A binder for this cyclophilin TM1367-like domain-containing protein faced a chemically mixed surface. Tryptophan and tyrosine rings offered nonpolar area to bury, but beside them lay a glutamate, polar side chains and exposed backbone, groups that are costly to strip of water unless they gain hydrogen-bond partners.

Target sequence: MTATLNDSNTAAELLKILPVDSTAQRWGDEVYFSIPLEAAAEDAQAEVPSGTIAYWPEGQGFCIFFGQTPYSPVNVLGQTDGDASEFSKVGAGDPIRIEKA

Starting nanobody: QVKLEESGGGSVQAGGSLRLSCAASGHTSGILASGWFRQVPGKEREGVARIFVKSGYTWYADSVRDRFTISQDNAKNTVYLQMNSLKLEDTAIYYCTLLQRDPDDPTLFAQVWGQGTQVTVSS

Predicted starting complex, target first:
């Protein structure tokens, strides 16, 4: 699945570290995983729509929301291009990779 | 290795209250967040509430918002779930969970689970 990044500083910094291989974690309608990106909070949001991709500064994580609100304020990075409910198939411990399209 | 010990479950009438506790012991460094999931047999686990250690931010499922309150005592490595105005649909096994940096590979997250405690709400 592809996603469209916004023009935030955090999104620009994310592009510099791609590709990333990590291990998925699951919290309800959210998939998240650790990434090697250090960035401060940037207009952090505690409520985001389904399909939002975001960065979690406290945990240095990449988050994909497909239902419920974020568990901590996150830097919004963009939106998934496809149906975000497809991430309901991702379980904790699954390998996950993000890369430039 | 970290261990999670849950307590406080049991049976209660609808409209009543219970308080769950979860104490962490062992390898407790690198804890990022603690929380509760619940599971009704035959259904997937669902997240109930979560609290973040450093920021203190809380998250609640919509079904429990304004009825449940999560809190932490970081000096005791213990997290609490105050459950008020309980409903029949809150009946489930409640699992304490903890997110930490993996002690063997701190570039990864590790999630640890308690053994679960039964909460039963009756009319």

Every structure and effect described here was computed from a predicted interface rather than measured. Residues are numbered sequentially along each chain, not by an antibody convention.

The starting nanobody used its framework and all three binding loops, CDR1 to CDR3, to cover target Trp27, Tyr32, Trp56 and Tyr71. Each variant was built from and compared with the incumbent, the best design up to that point.

## Variant 1: K54D+L99V

The paired replacements K54D+L99V, in CDR2 and CDR3, were computed to be neutral and were not kept. Asp54 preserved the lysine's backbone hydrogen bond to target Glu58, but brought two negative charges together. The shorter Val99 still lay against target Tyr32 but no longer reached Trp56. New packing by binder Arg50 and Gln111 may have offset these costs.

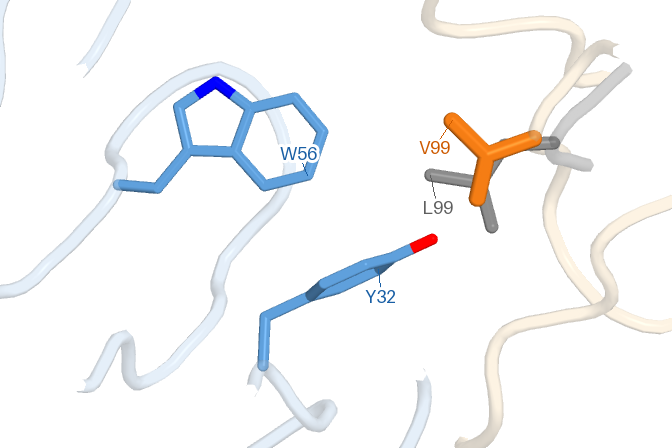
L99V is shown with target Tyr32 and Trp56, with the old side chain gray, the new one orange and target residues blue. Throughout, dashed lines are the polar contacts of just the one model drawn; the discussion ignores those that don't recur across predictions.

## Variant 2: L32R

In CDR1, L32R was expected to hurt and was set aside. The leucine had rested on target Trp56, and a long, charged side chain may have been a poor substitute for that compact hydrocarbon. The variant could not be placed reliably on the target, so the arginine's contacts were unknown.

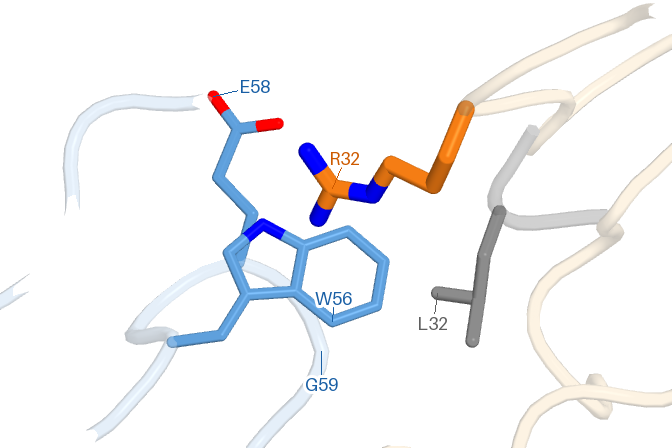
L32R is shown with target Trp56, Glu58 and Gly59.

## Variant 3: L32H+F52T

The combination L32H+F52T was computed to be unfavorable, leaving the starting design in place. Both original residues had touched target Trp56, and binder Phe52, in CDR2, had also met target Tyr71 and Ser72. No dependable model of the complex emerged, and this variant alone could not separate the two replacements.

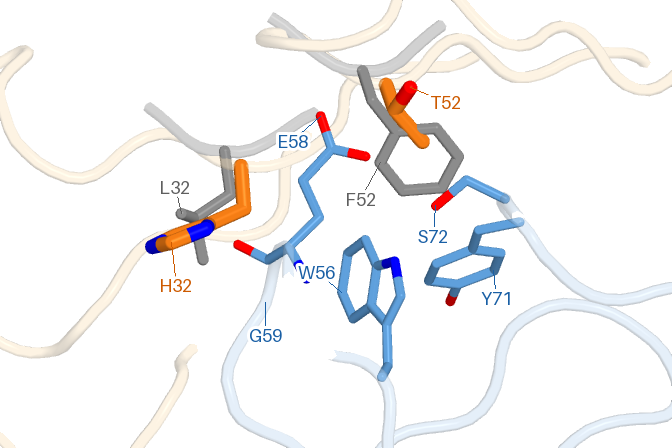
L32H+F52T is shown with target Trp56, Glu58, Gly59, Tyr71 and Ser72.

## Variant 4: Y57N+T97M

Together, Y57N+T97M were expected to hurt, and neither was retained. Binder Tyr57 in CDR2 had leaned on target Pro73, and binder Thr97, at the base of CDR3, on target Trp27. Losing a ring at one site or adding bulk at the other could have been responsible, but the modelled arrangement was too uncertain to tell.

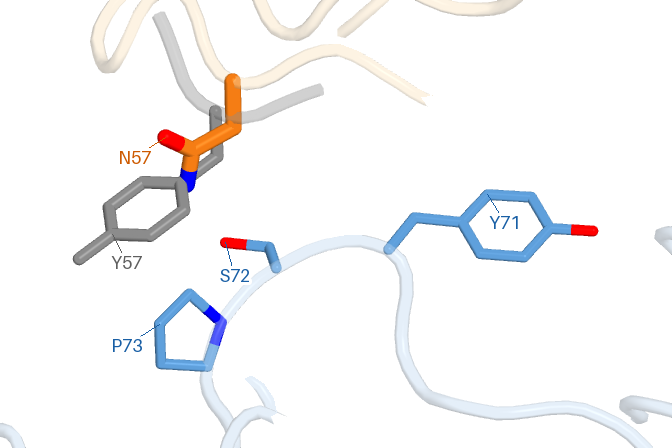
Y57N is shown with target Tyr71, Ser72 and Pro73.

## Variant 5: F52T

On its own, F52T was computed to be favorable, and the variant became the incumbent. The phenyl ring's contacts with target Trp56, Tyr71 and Ser72 gave way to a threonine that only grazed Glu58 and Ser72. Binder Leu32 left target Trp56, while binder Arg50 and Tyr57 gained packing on target Tyr71 and Ser72, respectively. A smaller residue may have let its neighbors settle closer. The result also implicated L32H in variant 3.

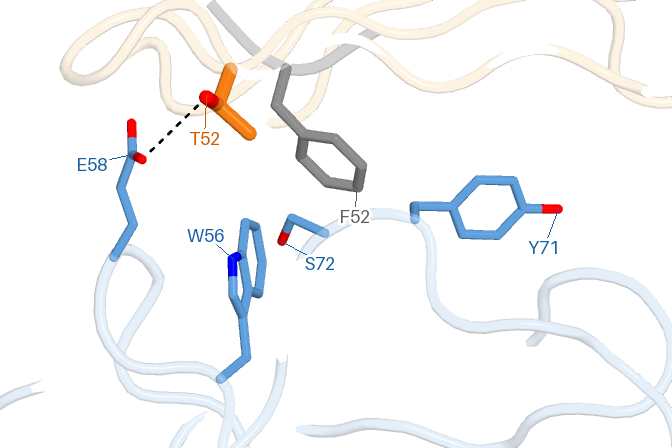
F52T is shown with target Trp56, Glu58, Tyr71 and Ser72.

## Variant 6: Y57N+T107S

Y57N+T107S was expected to make little difference, so the incumbent stood. Asn57 stayed against target Ser72 but gave up Pro73. In CDR3, Ser107 retained the bond to target Ser34, which was made through the binder's backbone. Tolerance of asparagine here cast suspicion on T97M in variant 4, although the backgrounds differed.

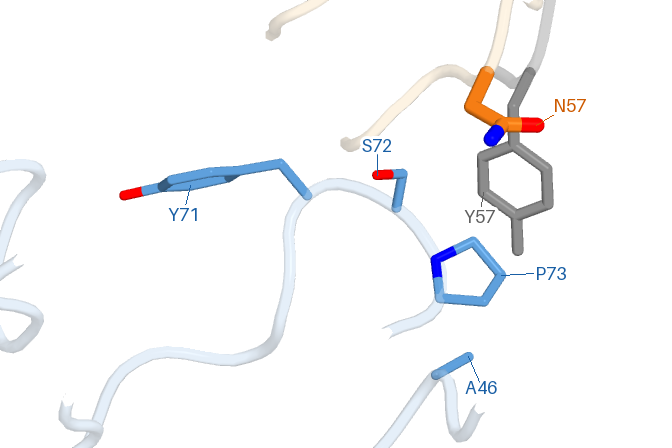
Y57N is shown with target Ala46, Tyr71, Ser72 and Pro73.

## Variant 7: L32F+L99I

The replacements L32F+L99I were computed to be strongly unfavorable and were dropped. In the incumbent, binder Leu32 lay against target Gly59, and binder Leu99 against target Tyr32 and Trp56. Both positions remained hydrophobic, suggesting a problem of shape, but there was no trustworthy structure and neither replacement could be singled out.

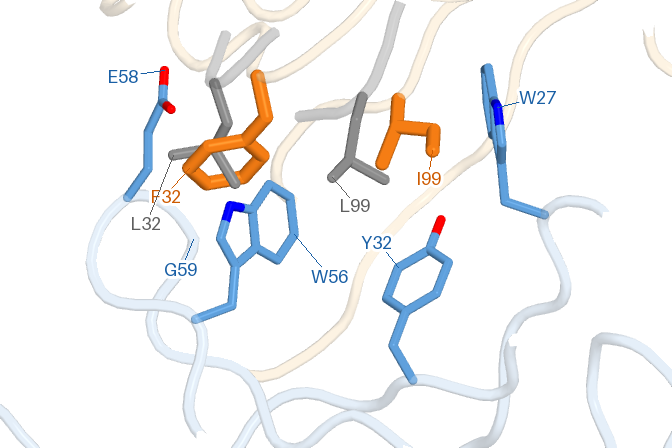
L32F+L99I is shown with target Trp27, Tyr32, Trp56, Glu58 and Gly59.

## Variant 8: T107I

T107I was expected to hurt and was not adopted. Isoleucine made the same backbone hydrogen bond to target Ser34, while nearby binder Phe109 lost touch with target Trp56. Since serine had been tolerated, a larger, nonpolar side chain may have disturbed the seating of CDR3.

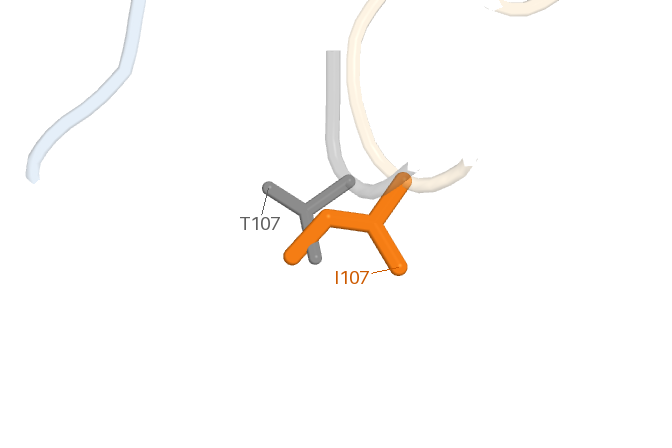
T107I is shown with no target residue near enough to be drawn.

## Variant 9: Y57R

The replacement Y57R was expected to hurt badly, and the tyrosine stayed. Its ring had covered target Ser72 and Pro73, whereas the arginine variant had no well-defined position on the target. Because the ring had been dispensable in variant 6, arginine's charge or length seemed the likelier cause.

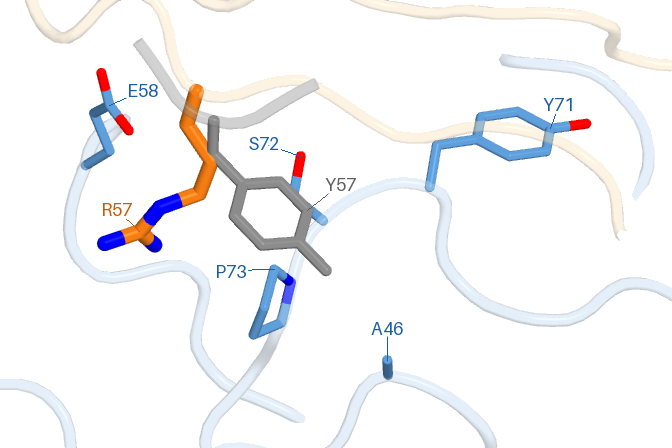
Y57R is shown with target Ala46, Glu58, Tyr71, Ser72 and Pro73.

## Variant 10: R101G

In CDR3, R101G was computed to be highly unfavorable and was discarded. The arginine had hydrogen-bonded to target Ser34, Gln60 and the backbone of Gly59. Glycine has no side chain to reach these partners and may also have loosened the loop, though the prediction was too uncertain to show this.

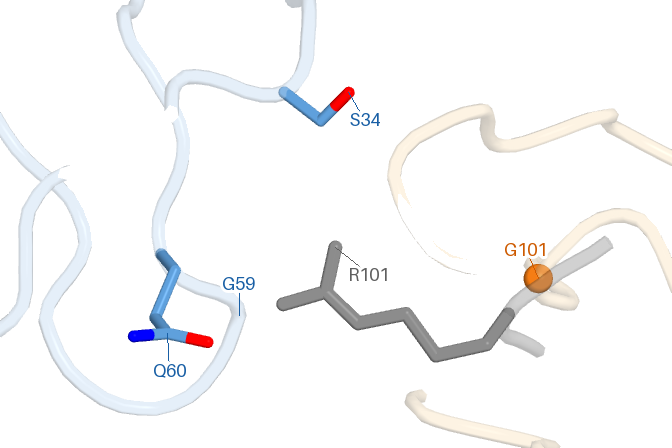
R101G is shown with target Ser34, Gly59 and Gln60.

## Variant 11: S55D

S55D, in CDR2, was expected to hurt severely, leaving the incumbent unchanged. The serine had held target Glu58 through both backbone and side-chain hydrogen bonds. Exchanging a hydroxyl donor for a carboxylate probably set up repulsion with that glutamate, an inference made without a reliable structure of the variant.

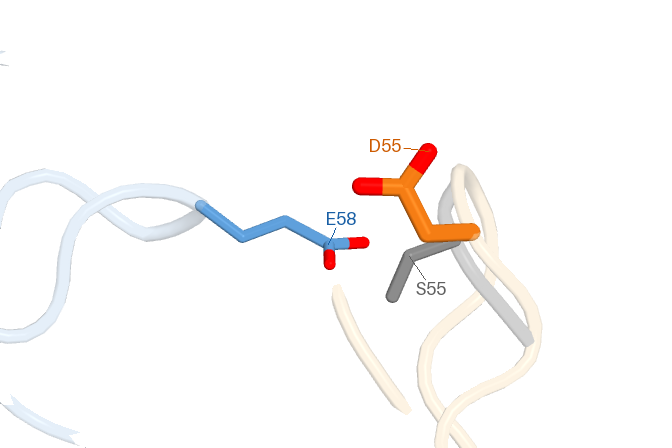
S55D is shown with target Glu58, the variant superimposed on the earlier design's pose.

## Variant 12: Q100R+F109Y

The CDR3 pair Q100R+F109Y was computed to be favorable, and both joined F52T in the incumbent. Position 100 made no persistent target contact before or after. Tyr109 kept the phenylalanine's packing against target Gln25, Tyr32, Phe33, Ser34, Trp56 and Gly59. It lost a backbone hydrogen bond to target Gln25 but gained bonds to the backbone of Gly59 and Gly61, as suits a ring tipped with a hydroxyl.

Elsewhere, binder Arg50 bonded to target Tyr32, and binder Trp59 met target Trp27. The tyrosine offered the more visible explanation, but neither replacement was tested alone.

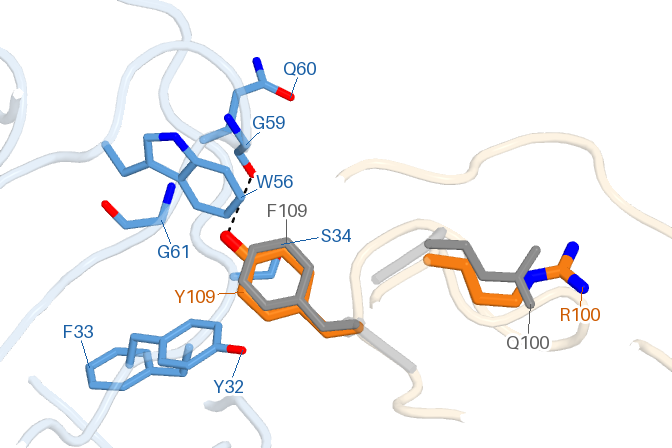
Q100R+F109Y is shown with target Tyr32, Phe33, Ser34, Trp56, Gly59, Gln60 and Gly61.

## Variant 13: L32N

L32N was computed to be very unfavorable and was not kept. Asparagine preserved the contact with target Gly59 and even added a hydrogen bond to the backbone of Glu58. However, CDR3 contacts shifted: binder Arg101 lost its bond to target Gly59, and binder Thr107 switched from target Ser34 to Ser22. The new bond apparently did not repay the loss of leucine's nonpolar shape.

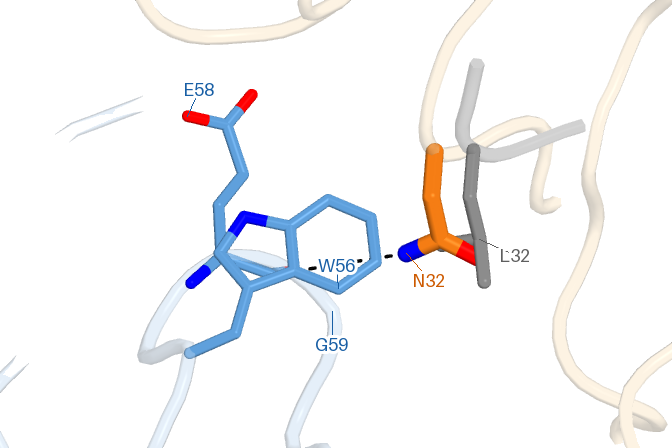
L32N is shown with target Trp56, Glu58 and Gly59.

## Variant 14: T97D

T97D was expected to help greatly and was carried into the incumbent. The threonine had only brushed target Trp27, and the aspartate made no lasting target contact. Binder Ala33 gained packing on target Tyr71, while binder Arg50 and Trp59 lost hydrogen bonds to target Tyr32 and Thr69, respectively. These contacts did not explain so large a gain; an effect on the binder's own loop conformation was one possibility.

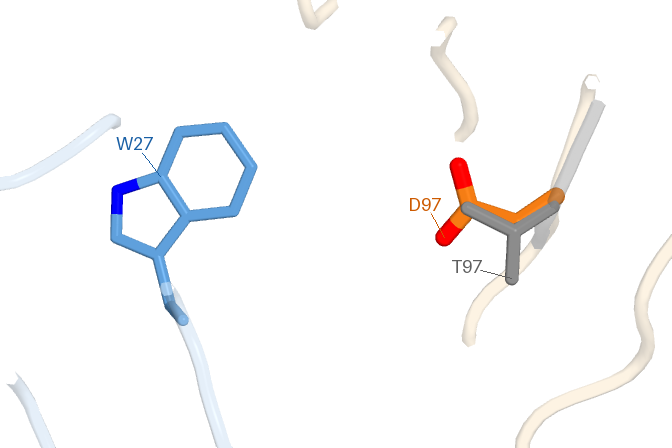
T97D is shown with target Trp27.

## Variant 15: A110L

The CDR3 replacement A110L was computed to be roughly neutral and was left out. Leucine, like alanine, merely skimmed target Gln25, so the extra hydrocarbon presumably found little to bury.

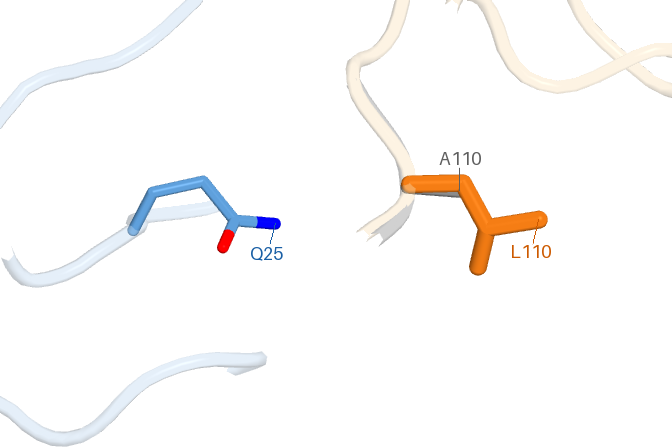
A110L is shown with target Gln25.

## Variant 16: R101Y

R101Y was expected neither to help nor to hurt, and arginine remained. Tyrosine gave up the hydrogen bonds to target Ser34 and Gln60 but kept the one to the Gly59 backbone, while binder Leu108 gained contact with target Thr23. Set beside R101G, this suggested that reaching the target backbone mattered more than positive charge.

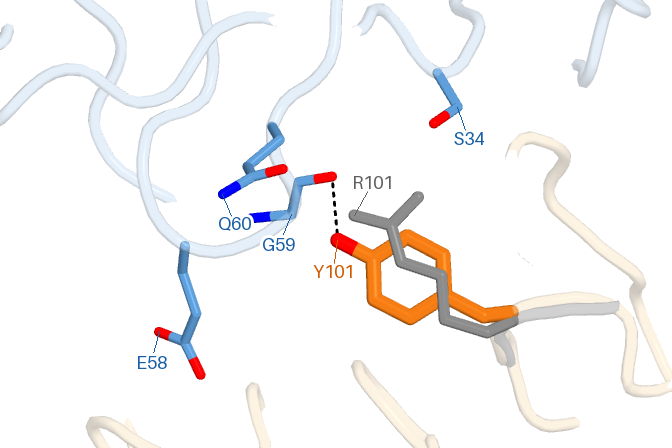
R101Y is shown with target Ser34, Glu58, Gly59 and Gln60.

## Variant 17: Y109G

Y109G was computed to be strongly unfavorable and was rejected. The ring's broad packing and its bonds to target Gly59 and Gly61 vanished, leaving a glancing contact with Gln25. Binder Thr107 and Leu108 also lost contacts, consistent with the ring anchoring this stretch of CDR3.

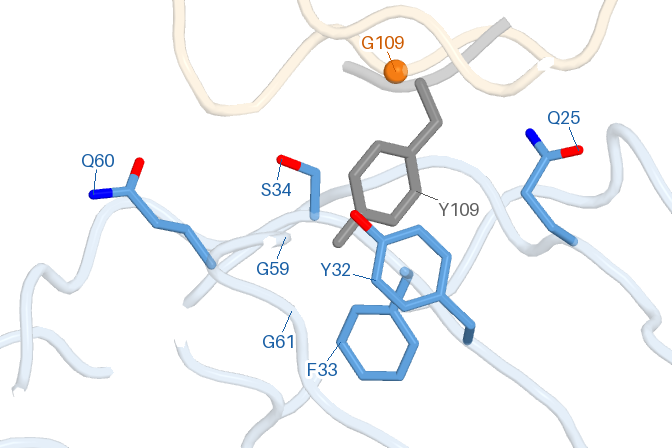
Y109G is shown with target Gln25, Tyr32, Phe33, Ser34, Gly59, Gln60 and Gly61.

## What the predictions favored

The best design was variant 14, carrying F52T+T97D+Q100R+F109Y. It was computed to be far more favorable than the start, with a confidently modelled interface.

Final nanobody: QVKLEESGGGSVQAGGSLRLSCAASGHTSGILASGWFRQVPGKEREGVARITVKSGYTWYADSVRDRFTISQDNAKNTVYLQMNSLKLEDTAIYYCDLLRRDPDDPTLYAQVWGQGTQVTVSS

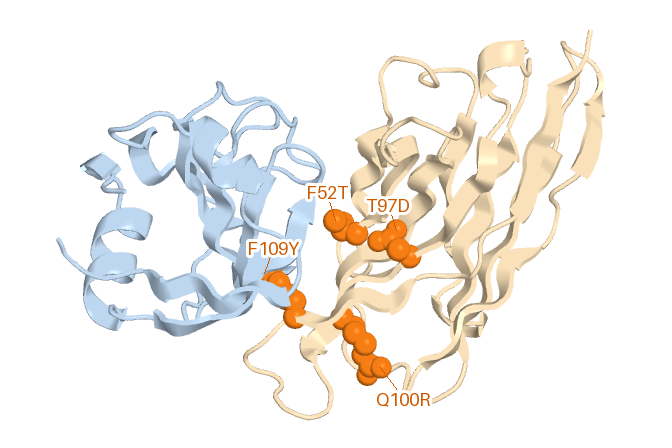
The final complex is shown with the target pale blue, the binder pale orange and the side chains of F52T+T97D+Q100R+F109Y as orange spheres.

The predictions favored an aromatic anchor at binder position 109, with tyrosine able both to pack among target Tyr32, Phe33 and Trp56 and to bond to backbone. Binder Leu99 packed alongside, while position 101 called for a long hydrogen-bonding side chain, arginine or tyrosine, that reached target Gly59. Binder Phe37, Arg50 and Trp59 covered target Trp27 but were never varied.

Around this core, the preferred binder had leucine at 32, threonine rather than phenylalanine at 52, serine at 55 facing target Glu58, and a small hydroxyl-bearing residue at 107. Aspartate at 97 was strongly favored, for reasons the contacts left open. The predictions argued against polar or charged replacements at binder position 32, an acid at 55, arginine at 57, isoleucine at 107, and glycine at 101 or 109.